Target, a heavy metal transporter from Hyphomicrobiales: MKRKENPMTTTTFTVPDMTCAHCEKTIRGAVSDALPGADVTIDLAAHSVTIDGDAAKAEEAMREAGYSPERAG

Starting design, a 93-residue minibinder: PSPRERMIAFLKKELKKFKRLLKEYKDPKAMAKVLKVLKKVINEAEKGSAFRRRLEMTLDQIENNLKTKEVLEWAIDRIIRAIQYKIMKLEAQ

This is the structural model for those sequences.
Amino acid sequence: MKRKENPMTTTTFTVPDMTCAHCEKTIRGAVSDALPGADVTIDLAAHSVTIDGDAAKAEEAMREAGYSPERAG
Amino acid sequence: PSPRERMIAFLKKELKKFKRLLKEYKDPKAMAKVLKVLKKVINEAEKGSAFRRRLEMTLDQIENNLKTKEVLEWAIDRIIRAIQYKIMKLEAQ
């Protein structure tokens, strides 16, 4: 182990068009396919997706699935 | 034309069909038509590609879990957005 285990590598996206449980399932599946093993936390009520991993790949996977993620910070 | 150019032309044609189906999603035959066009796009997409996998996930949702007209409207909108994104990426290459 080495190195940098840093919570600041997590990225939160706002996904305004994630409005339902099947949206959540679709997004979780897309991100897990693109980033196997990454932690994916979804808050449907807040329309947020938090990823511990490669933010650019996660964003691309969500766009490929037809969603419009925006970085929250 | 190159395979990329043929895919772009194909996707633009199929996109027009989905846009019409979005306006007509309440038609009793809309579900069957959506499934037919979606299966055609999936079959023409590159085997193993992320684009194909994302469309296959939407197909599964429609066939197994999404039986109302409001969910069909949602599904068509997602398909349109995914195809538009794919076209944009192909044109940028």

The site spanned two helical stretches of the target, His22 to Asp33 and the acid-rich Glu60 to Ala65, along with loop residues Asp17, Cys20, Gly66 and Tyr67. The binder faced it with helices 3 and 4. All structures and binding effects described here were computed, not measured.

Each mutant was compared with the parent, meaning the best design up to that point. Substitutions were carried forward only when a mutant became the new parent.

## Mutant 1: W74Q and K89H

Together, W74Q and K89H in helix 4 were predicted to destabilize the complex. In the parent, Trp74 lay against target His22 and Cys23, while Lys89 formed salt bridges with target Glu60 and Glu64. The mutant could not be placed reliably on the target. Losing either the broad ring or the positive charge may have been responsible.

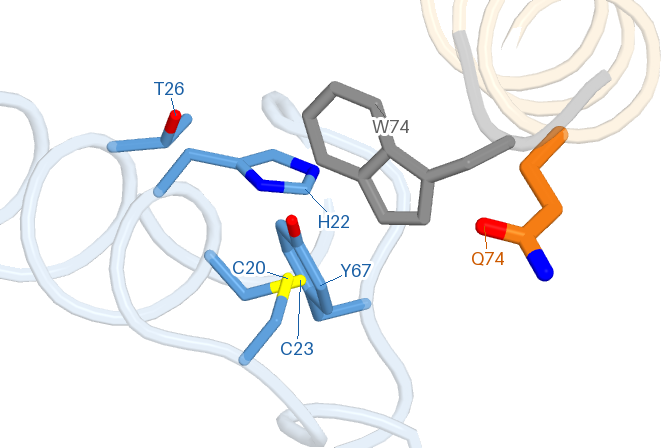
W74Q, with the old side chain in gray, the new one in orange and target residues, including His22 and Cys23, in blue. The close-ups each come from a single predicted structure, whose polar contacts are dashed; some don't hold up in repeat predictions, and the text doesn't count them.

## Mutant 2: A82Y and Y85W

The helix 4 pair A82Y and Y85W came out behind in the prediction. Ala82 had only grazed target Glu64 and Gly66, whereas Tyr85 had hydrogen-bonded to target Glu60 and rested against Glu60, Arg63 and Glu64. No dependable binding mode emerged. Either larger ring might have crowded the interface.

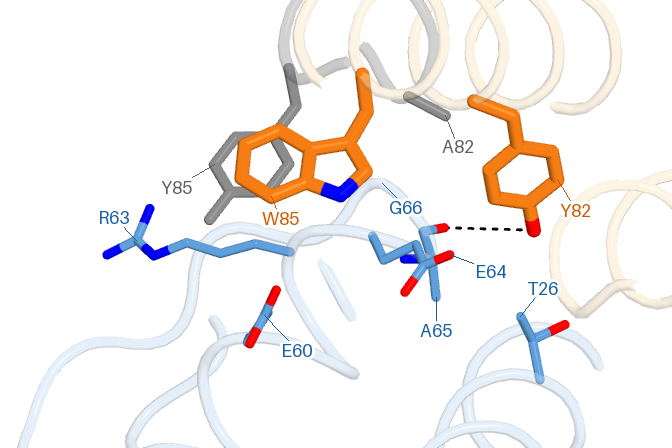
A82Y and Y85W near target Glu60, Arg63, Glu64, Ala65 and Gly66.

## Mutant 3: L66F and R81V

Combining L66F in a loop with R81V in helix 4 was predicted to be deleterious. Leu66 had made no consistent target contact, and Arg81 had leaned on target Gly66. A short valine may not reach that far, but the mutant's placement was uncertain and neither substitution was tested alone.

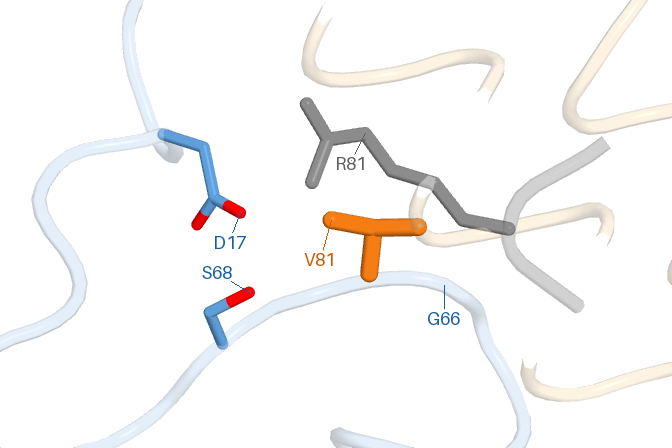
R81V with target Asp17, Gly66 and Ser68.

## Mutant 4: Y85I

Y85I was inferior by the score and gave no convincing bound arrangement. Isoleucine branches close to the backbone and has neither the flat ring that covered target Arg63 and Glu64 nor a hydroxyl to offer Glu60.

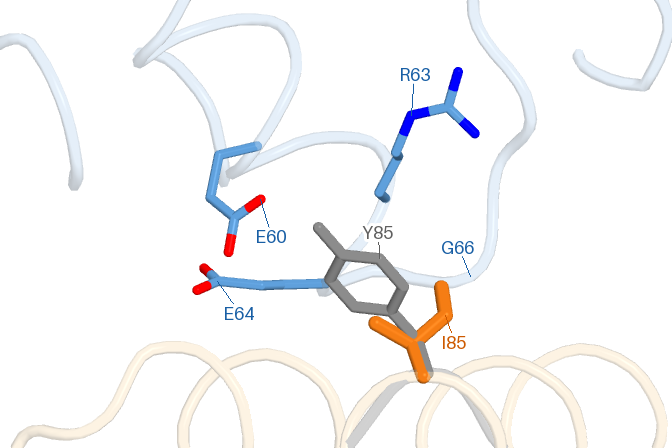
Y85I overlaid on the parent's pose, with target Glu60, Arg63, Glu64 and Gly66.

## Mutant 5: Y85M

Y85M fell behind the parent in the prediction, leaving the binding geometry unresolved. Methionine is long and adaptable but cannot replace tyrosine's hydrogen bond to target Glu60. Nonpolar bulk alone was apparently insufficient here.

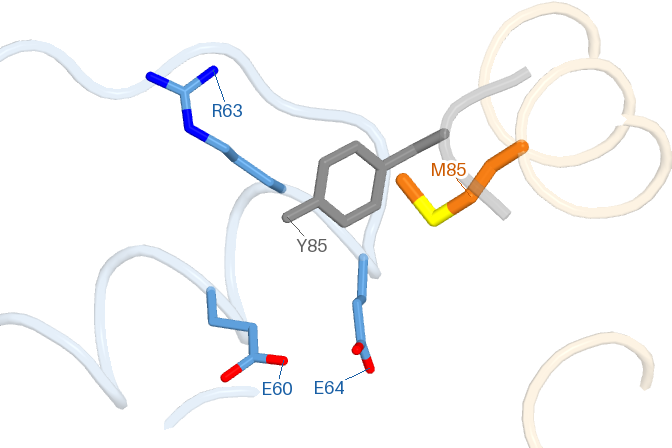
Y85M beside target Glu60, Arg63 and Glu64.

## Mutant 6: Y85G

Y85G was predicted to destabilize the complex, and no trustworthy pose was found. Glycine removed the whole side chain that had met target Glu60, Arg63 and Glu64, and its flexibility may also have loosened helix 4.

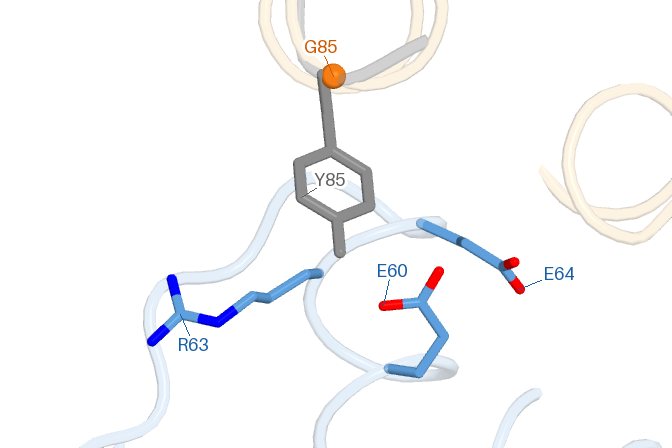
Y85G superimposed on the parent's pose, with target Glu60, Arg63 and Glu64.

## Mutant 7: A50E

In helix 3, A50E was predicted to be deleterious. Ala50 had just brushed target Glu64, so a glutamate there may have brought two negative charges together. The mutant's position was too uncertain to confirm that repulsion.

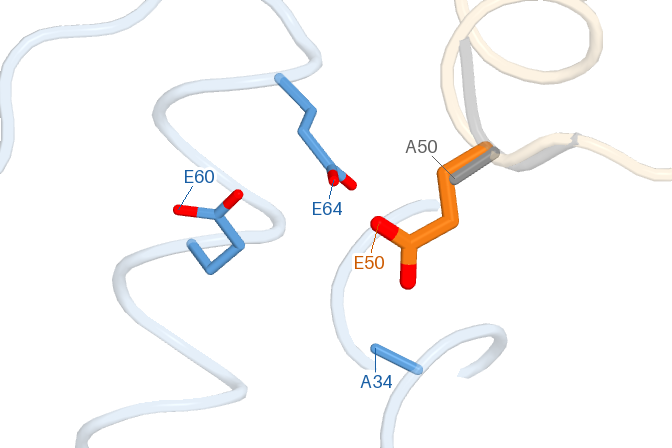
A50E laid onto the parent's pose, near target Ala34, Glu60 and Glu64.

## Mutant 8: R78W

The helix 4 substitution R78W came out behind in the prediction. Arg78 had engaged the target's loops through a salt bridge to Asp17, a hydrogen bond to the Gly66 backbone and packing against Tyr67. The mutant lacked a well-defined pose, perhaps because a rigid, uncharged ring could not reproduce that combination.

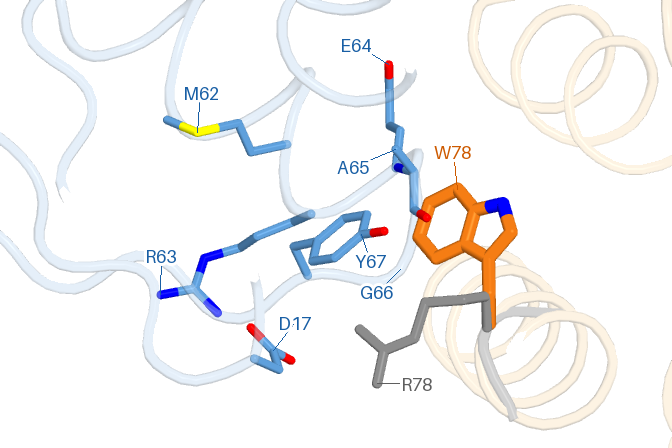
R78W overlaid on the parent's pose, with target residues including Asp17, Gly66 and Tyr67.

## Mutant 9: A82I

A82I, in helix 4, was predicted to stabilize the complex greatly. Where alanine had scarcely reached target Glu64 and Gly66, isoleucine packed against target Ala65. It probably filled a small gap with nonpolar surface, a space that the earlier tyrosine may have overfilled. This mutant became the parent.

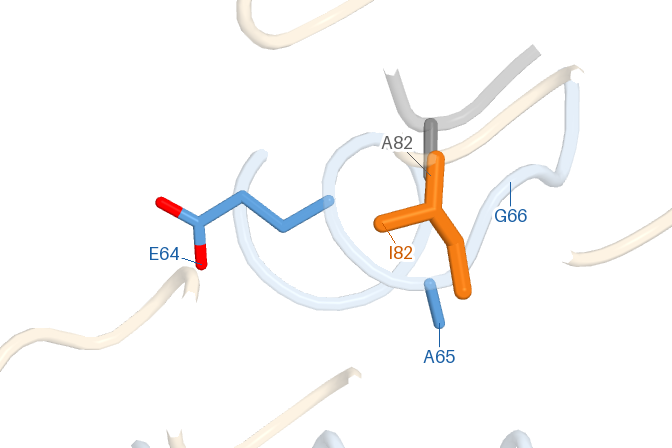
A82I beside target Glu64, Ala65 and Gly66.

## Mutant 10: R54S and R78I

With R54S in helix 3 and R78I in helix 4, the design was far inferior by the score. Arg54 had stretched across target Ala30, Asp33, Glu64 and Ala65, forming a salt bridge with Asp33. Serine offered only a hydrogen bond to the Glu64 backbone. Ile78 touched target Gly66 and Tyr67 but lost arginine's hydrogen bond to the Gly66 backbone. Both shortened side chains may have contributed.

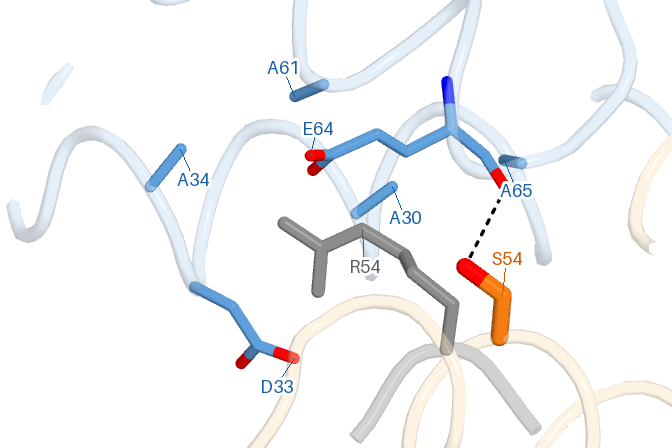
R54S with target residues including Ala30, Asp33, Glu64 and Ala65.

## Mutant 11: R78T

On its own, R78T was predicted to be strongly deleterious. Threonine merely skimmed target Ala65 and Tyr67, giving up the hydrogen bond to Gly66 and the firmer contact with Tyr67. This suggested that position 78 needed a long side chain with hydrogen-bond donors at its tip.

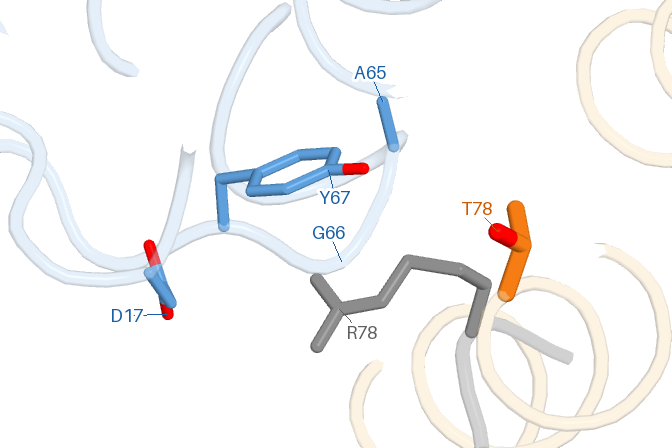
R78T near target Asp17, Ala65, Gly66 and Tyr67.

## Mutant 12: R54Q and Q61M

R54Q and Q61M, both in helix 3, left the mutant behind in the prediction. Gln54 kept contact with target Ala65 but lost the Asp33 salt bridge and arginine's wider packing. Met61 lay against target His22, as Gln61 had, without the hydrogen bond to Thr26. The two losses could not be weighed separately.

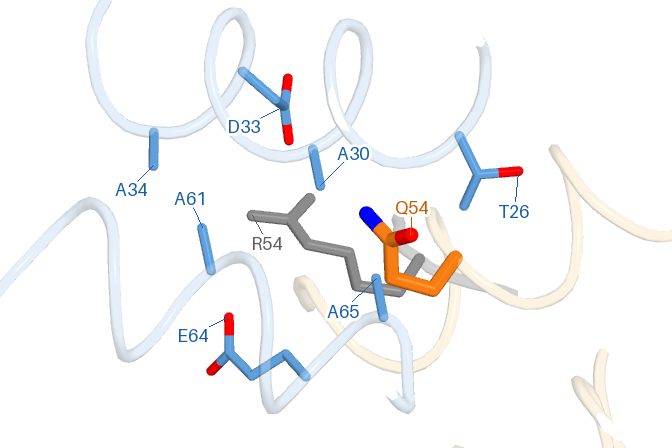
R54Q with target residues including Ala30, Asp33, Glu64 and Ala65.

## Mutant 13: N65D

N65D, in helix 3, was superior by the score. Asn65 had rested against target His22, whereas aspartate formed a salt bridge with target Lys25. Because the two side chains are almost the same size, the added charge was the likely source of the gain. The new parent carried A82I and N65D.

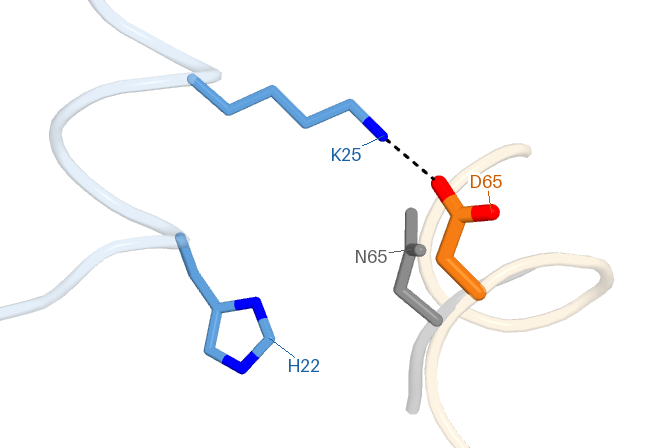
N65D beside target His22 and Lys25.

## Mutant 14: Q61M and V71D

Pairing Q61M with V71D in helix 4 was predicted to be beneficial. Met61 traded glutamine's hydrogen bond to target Thr26 for packing against His22. Asp71 preserved valine's contact with that histidine and added a hydrogen bond, for which a carboxylate is a good acceptor.

Both substitutions joined the parent, although neither could be credited alone. Since Q61M was at least tolerated here, R54Q looked the likelier liability in mutant 12.

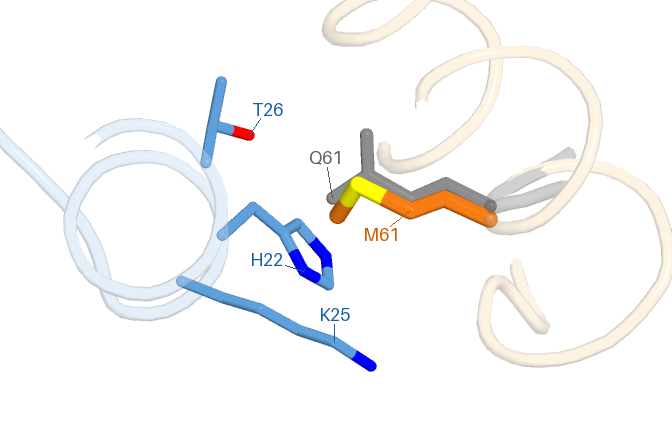
Q61M with target His22, Lys25 and Thr26.

## Mutant 15: M61I

M61I was predicted to be neutral. Isoleucine kept the contact with target His22 and also reached Lys25. Elsewhere, binder Trp74 gained contact with target Thr26, while binder Leu66 lost its contact with His22. These shifts may have cancelled out, and the parent retained Met61.

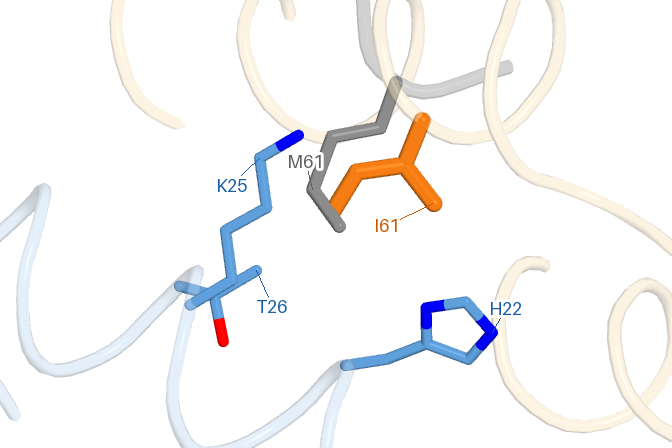
M61I near target His22, Lys25 and Thr26.

## Mutant 16: M31K

M31K, in helix 2, came out about level in the prediction. Neither methionine nor lysine made a persistent target contact, which probably explained why the added charge mattered little. The substitution was not kept.

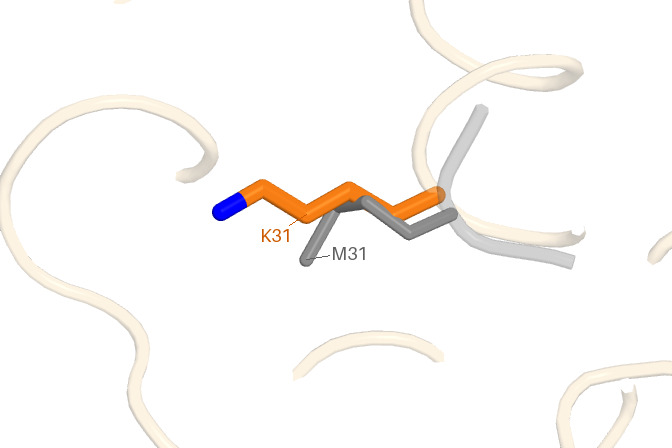
M31K, with no target residue close enough to be drawn.

## Mutant 17: R78P

R78P was predicted to destabilize the complex severely. In this parent, Arg78 hydrogen-bonded to the backbone of target Ala65 and Gly66 and to Tyr67, against which it also packed. Proline made only glancing contact with these residues and may have distorted helix 4.

Binder Arg81 gained a hydrogen bond to the Gly66 backbone, but the losses spread further. Binder Arg54 and Met57 parted from target Glu64 and Gly29, respectively, and binder Asp71 lost its hydrogen bond to target His22.

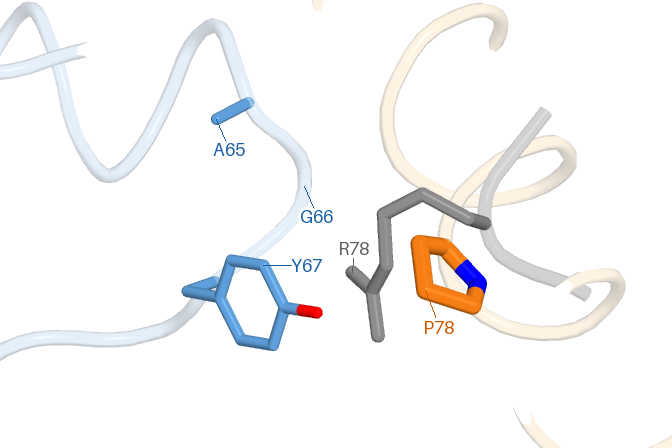
R78P beside target Ala65, Gly66 and Tyr67.

## The final design and what the target favored

Mutant 14 was the best design overall. Carrying Q61M, N65D, V71D and A82I, it came out far ahead of the start in the prediction, with a confidently modelled interface.

Final sequence: PSPRERMIAFLKKELKKFKRLLKEYKDPKAMAKVLKVLKKVINEAEKGSAFRRRLEMTLDMIENDLKTKEDLEWAIDRIIRIIQYKIMKLEAQ

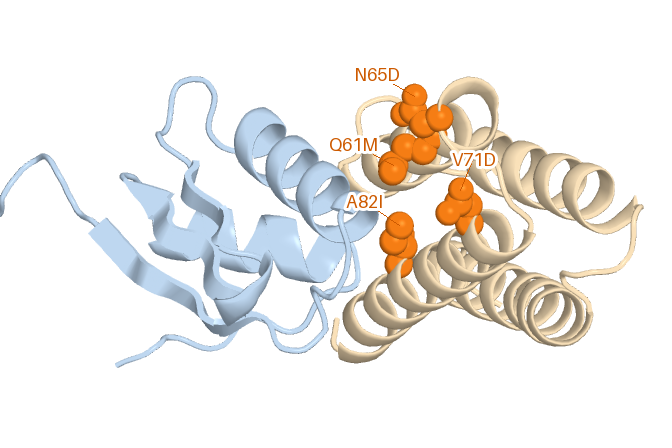
The final complex, with the target in pale blue, the binder in pale orange and side chains that differ from the start as orange spheres.

In helix 4, the predictions favored a medium-sized nonpolar side chain at position 82, where isoleucine met target Ala65. They preferred arginine at 78 to reach the target's backbone and Tyr67, and tyrosine at 85 to combine ring packing with a hydrogen bond to target Glu60.

Complementary charges surrounded these contacts in the final model. Binder Arg53 and Arg54 paired with target Asp33, binder Arg81 with target Asp17, and binder Lys89 with target Glu60, while target Lys25 favored an acid at binder position 65. Around target His22, the preferred arrangement combined the binder's Trp74 ring, a hydrogen-bond acceptor at 71 and methionine or isoleucine at 61, although their separate contributions were not established.

The predictions argued against replacing binder Arg78 or Tyr85, or placing an acid at position 50 near target Glu64. Shortening binder Arg54 also looked unfavorable, though that evidence came only from paired substitutions.